# Reading an Antibody Interface on a DUF4166 Protein

The target is a DUF4166 domain-containing protein from Actinomycetota, and the sequence used may be one domain of it. Its site spans strands, adjoining loops and a positively charged stretch near the C-terminus. The binder is an antibody Fv. All structures and binding effects described here are computed predictions, not laboratory measurements.

Target sequence: MQRSAPRETDAAPQLDGHWAVERRGGLLPPLIGVRKRIAGDRGVTVVGPLPGVPFRVHGLELRYEAPLSGFVDRLVPEVGGFSGRAFFHGFEYGTFALTKLERGERGVRS

Starting design: VH: QITLKESGPTLVKPTQTLTLTCTFSGFSLSGLNVAVSWIRQPPGKALEWLASIYIYDVKRYNPSLKSRLTVTKDTSKNQVVLTMTNMDPVDTATYYCARTDDDIIDYWGQGTLVTVSS VL: DIQMTQSPSSLSTSVGDRVTITCRASQDILDDLAWYQQKPGKAPKLLIYDADLLQSGVASRFSGSGSGTDFTFTISSLQPEDVATYFCQQRFLDPLTFGQGTKLEIK

Predicted structure:
Amino acid sequence: MQRSAPRETDAAPQLDGHWAVERRGGLLPPLIGVRKRIAGDRGVTVVGPLPGVPFRVHGLELRYEAPLSGFVDRLVPEVGGFSGRAFFHGFEYGTFALTKLERGERGVRS
Amino acid sequence: QITLKESGPTLVKPTQTLTLTCTFSGFSLSGLNVAVSWIRQPPGKALEWLASIYIYDVKRYNPSLKSRLTVTKDTSKNQVVLTMTNMDPVDTATYYCARTDDDIIDYWGQGTLVTVSS
Amino acid sequence: DIQMTQSPSSLSTSVGDRVTITCRASQDILDDLAWYQQKPGKAPKLLIYDADLLQSGVASRFSGSGSGTDFTFTISSLQPEDVATYFCQQRFLDPLTFGQGTKLEIK
Repeated sequence: MQRSAPRETDAAPQLDGHWAVERRGGLLPPLIGVRKRIAGDRGVTVVGPLPGVPFRVHGLELRYEAPLSGFVDRLVPEVGGFSGRAFFHGFEYGTFALTKLERGERGVRS
Repeated sequence: QITLKESGPTLVKPTQTLTLTCTFSGFSLSGLNVAVSWIRQPPGKALEWLASIYIYDVKRYNPSLKSRLTVTKDTSKNQVVLTMTNMDPVDTATYYCARTDDDIIDYWGQGTLVTVSS
Repeated sequence: DIQMTQSPSSLSTSVGDRVTITCRASQDILDDLAWYQQKPGKAPKLLIYDADLLQSGVASRFSGSGSGTDFTFTISSLQPEDVATYFCQQRFLDPLTFGQGTKLEIK
């Protein structure tokens, strides 16, 4: 039985949200303060105060735009969020986890 | 307790460089989400974000204006300085400095009107 | 850039009336939207963040709702001191962008 492409379509709304990124392995830096914001077929990776890096969402793949073309994250659902594999031109260089951020964890309560 | 105040010239001529200073108190640039930001408002028009500066001198600029903007800070004086080159009459606006927390602007300076004319 | 479009551009209503202002984003921005009040001659003041969270010290008659592309700001019972221009702002993606504003007046 063929594994269905509809699962990628069915999972797209489940990707929407603000996500904390945690390094699991590979050549990734510690990823302290790294977040992803995903809305529909678009998203952005933000690293602390640095400019955000936009990407397009294709099923469970996050495909980065220029100047970071060639970078792709591939996501797999897991309890509490997603796991991710980071690729550059098809070569995996790291792994990470996505955990959804609570609204109170996103700033402004002073 | 948290305050910010803009200072600098109120009149500049076309092609000149604008330098504005923000003096703030009641907070410091700490953590990765707190910034001093510059925003302007042309008369009768929408606010426009210009730049933000963070701890460790990390900076973000509006891409449409990045070639004309420089933001710097002096943490010992609680000051942030905005420099904008090649001023034009369309740059006439009220310029605000503000505190942002995760890109939400929770405290604003009073603003200073900068007029660019011959 | 994410364009923020407010409606209406201006509104005149009576003290005690319910006021509704809308903001539309040109793309989905989740709940990454704030509302500001700007009284004449004054700097803006933050009222609502993350679409529906009330800033500390802001009166409870102010509220927000919405997610995605369509957002609503409500004053449950207009007071004389609420005469101002109201702006939405998105923080989903750089550059940070603002609505053009809605000028609120009393009849």

Numbering runs sequentially along each chain, and binder residues are marked heavy or light. At the start, the light chain covers the target's strand residues His18, Arg37, Ala39 and Val44 and its helical Arg103 and Arg106. The heavy chain rests on the target loop from Gly48 to Pro51. Each step is compared with the parent sequence, the best design up to that point.

## Step 1

Problem: Heavy Tyr54 rests on target Pro49, and light Asp32 hydrogen-bonds to target His18. What does heavy Tyr54Phe + light Asp32His do?

Solution: The variant is predicted to bind more weakly and is dropped. Heavy Phe54 keeps the proline contact, but light His32 moves to target Arg37, and some packing on target His18 and Val108 disappears. The lost hydrogen bond is a plausible cause.

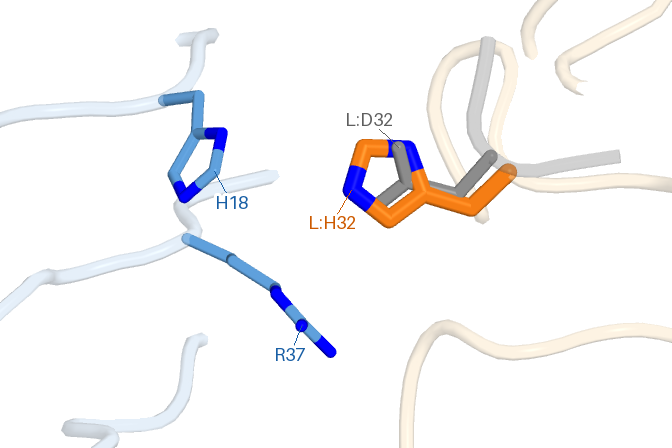
Light Asp32His near target His18 and Arg37, with the old side chain gray, the new one orange and target residues blue. Each close-up shows one of several predicted models, with close polar atoms joined by dashes; the text goes by what most predictions agree on, which may be fewer bonds.

## Step 2

Problem: Heavy Leu32 touches target Gly48 and Pro49, while heavy Val58 touches target Pro49 and Leu50. How does heavy Leu32Ile + heavy Val58Ile fare?

Solution: The pair is predicted to be harmless but no improvement, so the parent sequence stays. Heavy Ile32 touches only the proline, and heavy Ile58 keeps both partners. Similar hydrophobic side chains probably cover this loop about equally well.

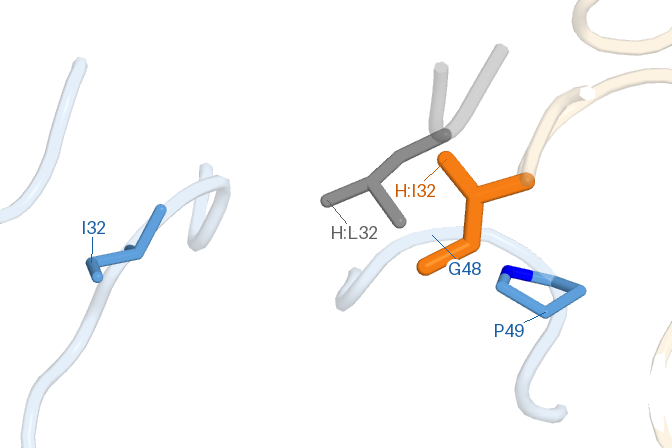
Heavy Leu32Ile beside target Gly48 and Pro49.

## Step 3

Problem: Light Asp50 forms a salt bridge with target Arg106. Light Arg91 makes backbone-mediated hydrogen bonds with target Arg37 and Arg106, despite sharing their charge. What follows from light Asp50Tyr + light Arg91Gln?

Solution: The variant underperforms severely in silico and is discarded. It cannot be placed reliably on the target, so its contacts are unknown. Removing an acid beside the basic helix may contribute.

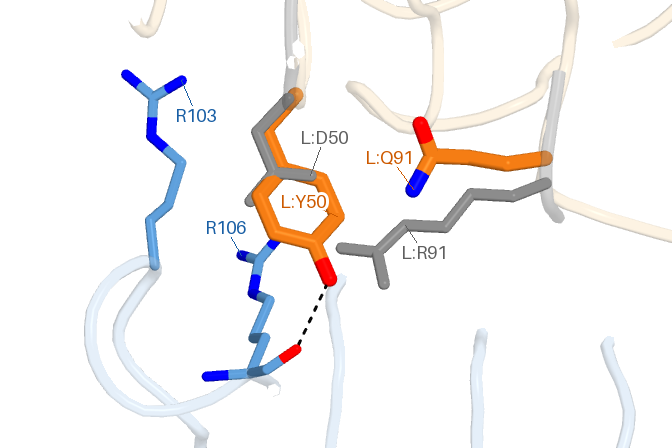
Light Asp50Tyr + light Arg91Gln with target Arg103 and Arg106.

## Step 4

Problem: Light Asp32 bonds to target His18, and light Arg91 lies by target Arg37 and Arg106. What is the effect of light Asp32Leu + light Arg91Tyr?

Solution: It is computed to be strongly unfavorable, and the parent sequence stands. No dependable binding geometry emerges. Leucine's side chain cannot hydrogen-bond, which may matter, but this step does not separate the substitutions.

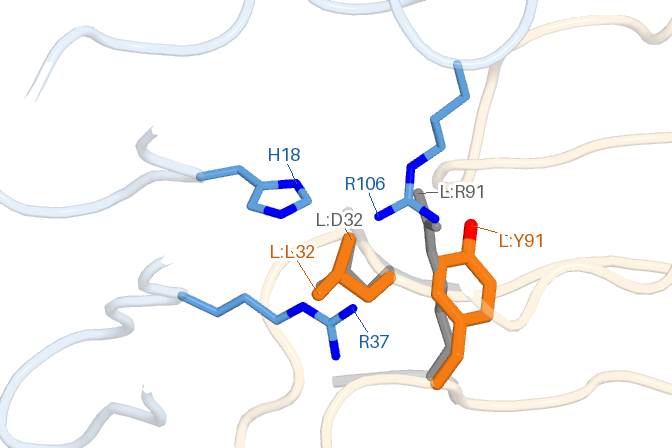
Light Asp32Leu + light Arg91Tyr with target His18, Arg37 and Arg106.

## Step 5

Problem: Light Asp32 pairs with target His18, while light Gln55 grazes target Val108. What happens with light Asp32Gln + light Gln55Trp?

Solution: This design is predicted to bind far more weakly and is set aside. Its placement is uncertain. Glutamine is longer than aspartate and uncharged, so polarity alone may not suffice, and the bulky tryptophan could also interfere.

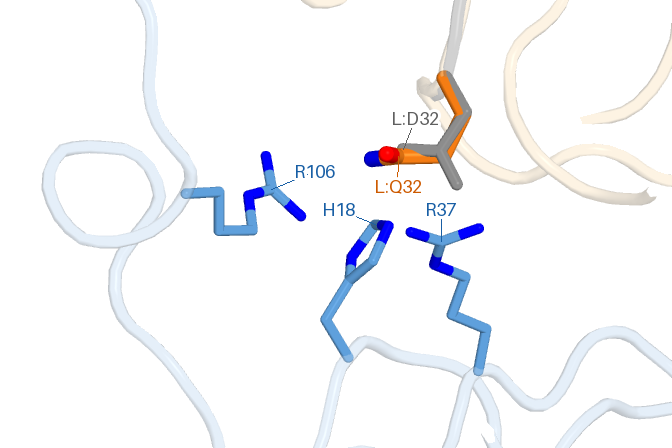
Light Asp32Gln, overlaid on the parent's pose, near target His18, Arg37 and Arg106.

## Step 6

Problem: Heavy Tyr54 lies against target Pro49, and light Leu93, in CDR-L3, against target Val44. How does heavy Tyr54Phe + light Leu93Met compare?

Solution: It is predicted to bind far more tightly and becomes the parent sequence. Both positions keep their partners. Light Yyr49 shifts its packing from target Val108 to Arg109, while the heavy chain loses a salt bridge to target Arg35 and a contact with target Val108. Flexible methionine may fit the valine better, but the contacts do not explain so large a gain.

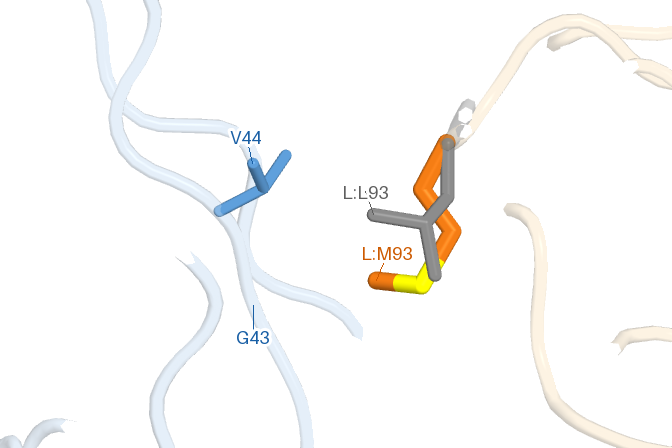
Light Leu93Met beside target Gly43 and Val44.

## Step 7

Problem: Heavy Arg60 lies along target Leu50 and Pro51, and light Asp52 forms a salt bridge with target Arg103. What does heavy Arg60Lys + light Asp52Leu do?

Solution: The pair is predicted to be very harmful and is not kept. No trustworthy pose results. Leucine cannot form the salt bridge, and lysine may cover the loop less well than arginine's broad, flat end.

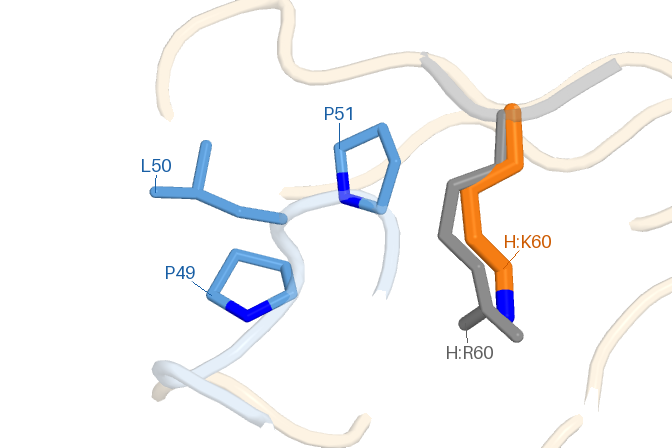
Heavy Arg60Lys, overlaid on the parent's pose, with target Pro49, Leu50 and Pro51.

## Step 8

Problem: Heavy Val34 makes no lasting target contact, whereas light Phe92 covers target Arg37, Ile38 and Ala39. What comes of heavy Val34Ile + light Phe92Tyr?

Solution: The variant underperforms by a wide margin in silico and is dropped. The binder shifts, and light Tyr92 hydrogen-bonds to target Arg37 but leaves the other two residues. Light Leu30 also loses target Asp16 and His18. The added hydroxyl may disturb a close fit on the strand.

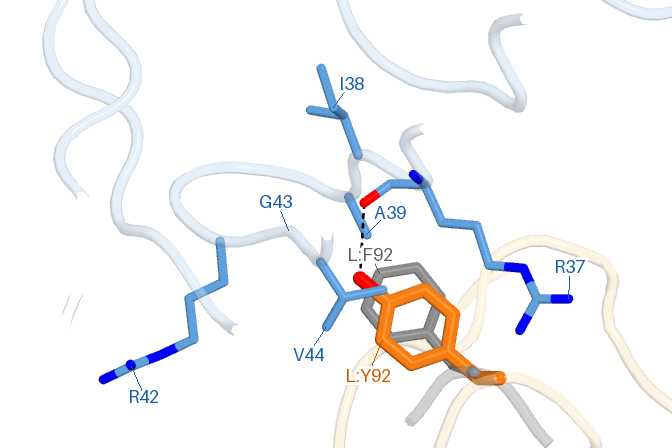
Light Phe92Tyr with target Arg37, Ile38 and Ala39.

## Step 9

Problem: Heavy Arg60 contacts target Leu50 and Pro51, and light Asp32 bonds to target His18. How does heavy Arg60Ile + light Asp32Leu fare?

Solution: Much weaker binding is predicted, so the parent sequence remains. Heavy Ile60 reaches only the proline, and light Leu32 trades the hydrogen bond for packing on target Arg37. CDR-H3 gains salt bridges to target Arg37 and Arg106, but light Asp31 loses its bridge to the latter. The new pairs apparently fail to compensate.

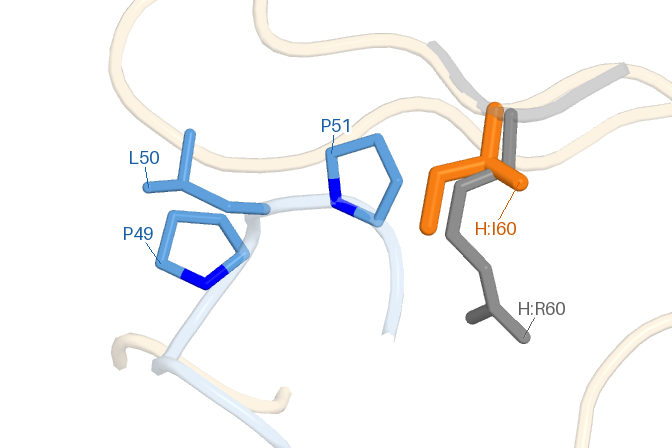
Heavy Arg60Ile beside target Pro49, Leu50 and Pro51.

## Step 10

Problem: Heavy Phe54 touches target Pro49, and light Leu30 nestles among target Asp16, Gly17, His18, Ile38 and Ala39. What follows from heavy Phe54Arg + light Leu30Tyr?

Solution: The change is computed to be highly unfavorable and is rejected. With no reliable pose, the cause is conjecture: tyrosine may be too large for the leucine's niche, and arginine may suit proline less than a ring does.

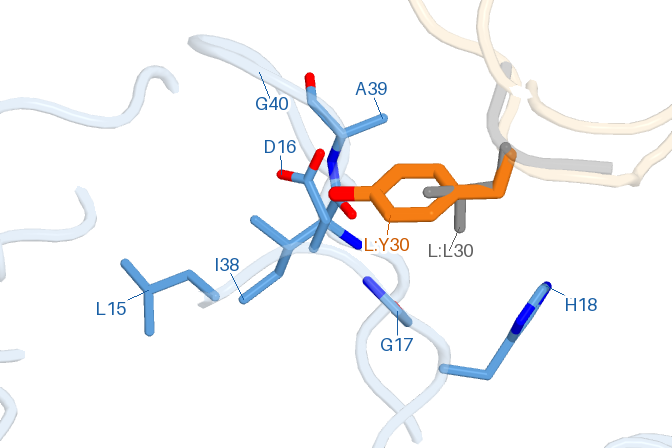
Light Leu30Tyr, overlaid on the parent's pose, with target Asp16, His18, Ile38 and Ala39.

## Step 11

Problem: Light Asp28 touches target Ala39 near the like-charged target Asp16, and light Phe92 spans target Arg37 to Ala39. What does light Asp28Gly + light Phe92Val do?

Solution: The design is predicted to bind far more weakly and is discarded. Its orientation is unresolved. Both side chains shrink, and lost packing may outweigh any relief of charge repulsion.

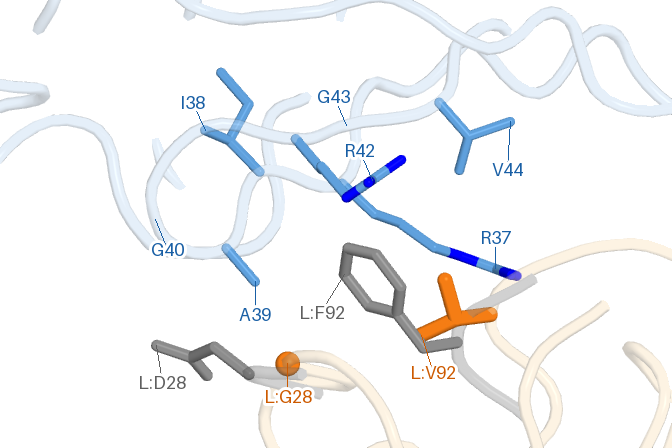
Light Asp28Gly + light Phe92Val with target Arg37, Ile38 and Ala39.

## Step 12

Problem: Heavy Ala35 has no consistent target contact. Light Arg91 makes a backbone hydrogen bond to target Arg37, with their positive charges close together. What happens with heavy Ala35Gly + light Arg91Tyr?

Solution: The variant outperforms the parent sequence in silico and replaces it. Light Tyr91 only brushes target Arg37, heavy Asp102 loses its salt bridge to that residue, and heavy Leu32 regains target Gly48. Reduced repulsion may help, though the glycine could contribute. The same tyrosine appears in step 4, which suggests that light Asp32Leu is the liability there.

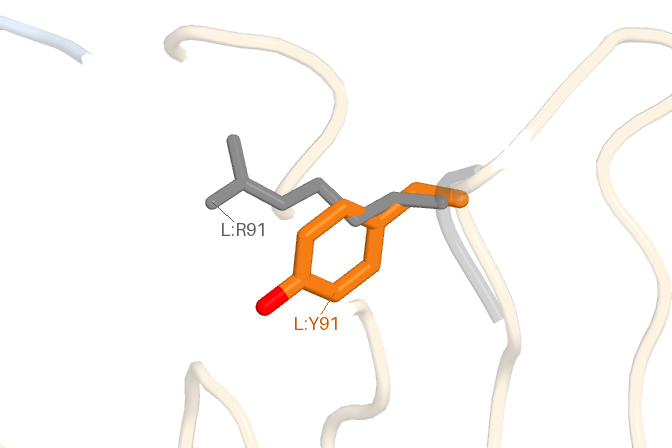
Light Arg91Tyr, with no target residue near enough to be drawn.

## Step 13

Problem: Heavy Arg60 rests on target Leu50 and Pro51, and light Asp52 pairs with target Arg103. How does heavy Arg60Tyr + light Asp52Glu compare?

Solution: It is predicted to be severely harmful and is dropped. No credible arrangement is found. Glutamate preserves the charge, so its extra length, the loss of the arginine, or both may be responsible.

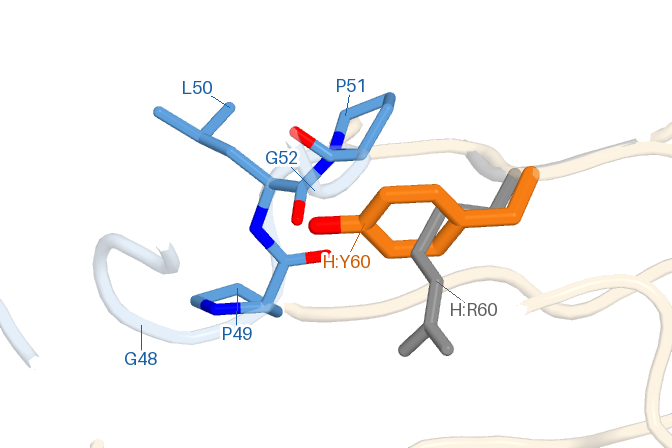
Heavy Arg60Tyr, overlaid on the parent's pose, along target Gly48 to Gly52.

## Step 14

Problem: Heavy Asp103 skims target Arg37, and light Asp32 hydrogen-bonds to target His18. What is the effect of heavy Asp103Ala + light Asp32Asn?

Solution: The pair is computed to be unfavorable and is not retained. Heavy Ala103 has no stable contact, and light Asn32 scarcely reaches target His18 and Arg37. Light Asp31 takes over the histidine bond, but some packing on target Asp16 and Ile38 is lost. Asparagine is close to aspartate in size, so charge may be what matters.

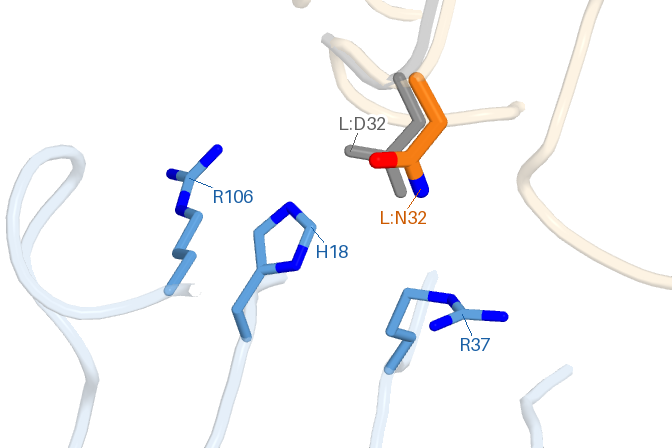
Light Asp32Asn near target His18, Arg37 and Arg106.

## Step 15

Problem: Heavy Leu32 contacts target Gly48 and Pro49, and light Tyr49, in the framework, leans on target Arg109. What comes of heavy Leu32Lys + light Tyr49Gln?

Solution: The pair is predicted to be helpful and is carried forward. Heavy Lys32 touches only the glycine, light Gln49 makes no persistent contact, and heavy Ile104 also leaves target Arg109. These losses do not explain the gain, though they suggest that packing on the target's tail is dispensable.

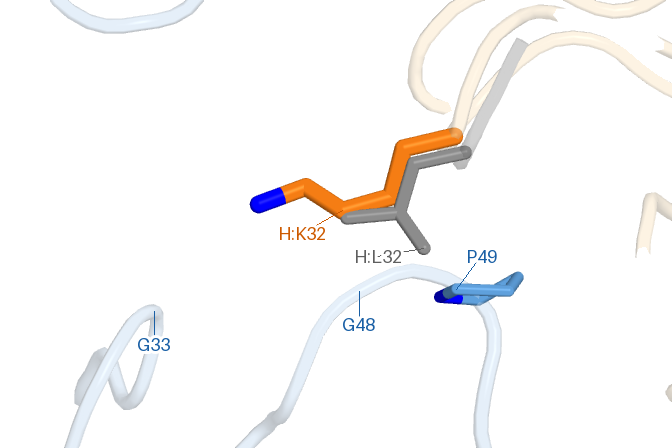
Heavy Leu32Lys with target Gly33, Gly48 and Pro49.

## Step 16

Problem: Heavy Asn33 lightly touches target Gly48 and Pro49, and heavy Phe54 sits on that proline. What does heavy Asn33Asp + heavy Phe54Tyr do?

Solution: The change is computed to be neutral, so the parent sequence stays. Heavy Asp33 grazes the same residues plus target Val108 and Arg109, heavy Tyr54 keeps the proline, and heavy Lys32 loses target Gly48. Either ring seems acceptable, which hints, without proof, that the methionine matters more in step 6.

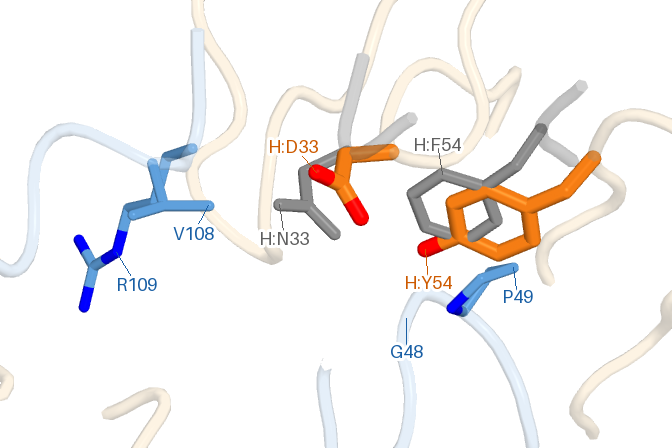
Heavy Asn33Asp + heavy Phe54Tyr with target Gly48, Pro49, Val108 and Arg109.

## Step 17

Problem: Heavy Arg60 covers target Leu50 and Pro51, while light Ile29 just reaches target Ala39. How does heavy Arg60Phe + light Ile29Leu fare?

Solution: It underperforms sharply in silico and is rejected. The modelled complex is too uncertain to read. Four replacements of heavy Arg60 now accompany large losses, which implicates that position, although light Leu29 might also reshape CDR-L1.

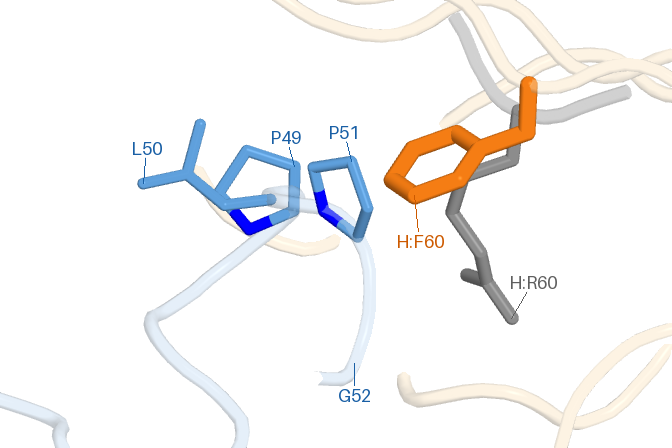
Heavy Arg60Phe beside target Pro49 to Gly52.

## Step 18

Problem: Heavy Lys32 touches target Gly48, and light Asp52 forms a salt bridge with target Arg103. What follows from heavy Lys32Ile + light Asp52Tyr?

Solution: The variant is predicted to bind much more weakly and is not kept. It has no well-defined pose. Because heavy Ile32 is tolerated in step 2, removal of the acid is the likelier cause.

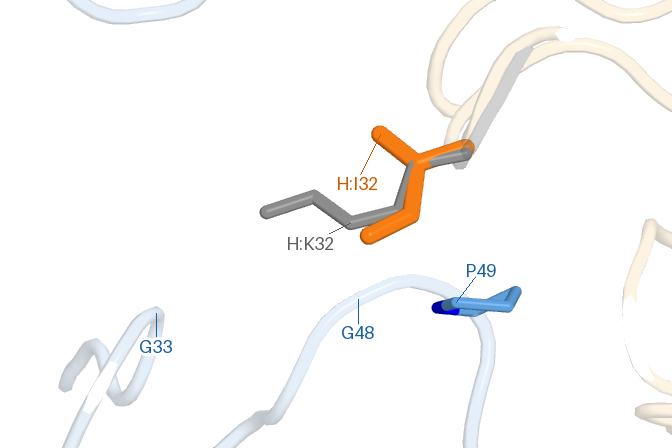
Heavy Lys32Ile, overlaid on the parent's pose, near target Gly33, Gly48 and Pro49.

## The final design

The best design comes from step 15 and is predicted to bind far more tightly than the start, with a confidently modelled interface. It carries heavy Leu32Lys + heavy Ala35Gly + heavy Tyr54Phe + light Tyr49Gln + light Arg91Tyr + light Leu93Met.

Final design: VH: QITLKESGPTLVKPTQTLTLTCTFSGFSLSGKNVGVSWIRQPPGKALEWLASIFIYDVKRYNPSLKSRLTVTKDTSKNQVVLTMTNMDPVDTATYYCARTDDDIIDYWGQGTLVTVSS VL: DIQMTQSPSSLSTSVGDRVTITCRASQDILDDLAWYQQKPGKAPKLLIQDADLLQSGVASRFSGSGSGTDFTFTISSLQPEDVATYFCQQYFMDPLTFGQGTKLEIK

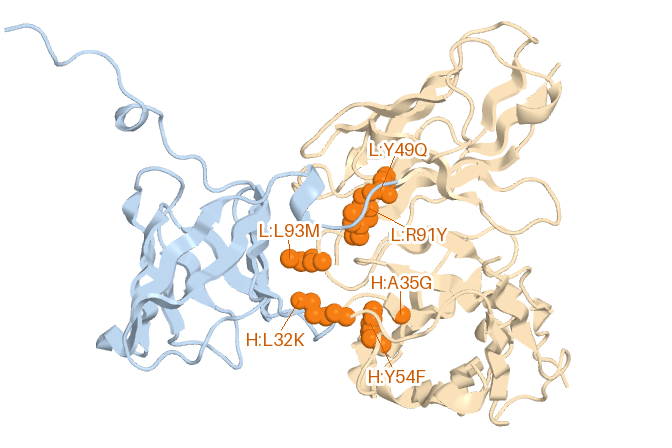
The final complex, with the target pale blue, the binder pale orange and side chains that differ from the start as orange spheres.

## What this target wants

Every step changes two residues, so preferences at single positions are inferences. The predictions favor short acids on the light chain facing the target's basic patch. In the final design, light Asp31 pairs with target Arg103 and Arg106, light Asp32 with target His18 and Arg106, and light Asp52 with target Arg103.

On the strands, they favor closely fitted hydrophobic groups: light Leu30 by target His18 and Ile38, light Phe92 across target Arg37 to Ala39, and light Met93 on target Val44. On the target loop from Pro49 to Pro51, they favor an aromatic ring at heavy position 54, valine or isoleucine at heavy 58, and arginine at heavy 60.

The predictions discourage replacing light Asp32, light Asp52 or heavy Arg60, even with close chemical relatives, and resizing light Leu30 or Phe92. A positive charge at light position 91, beside target Arg37, may also be best avoided.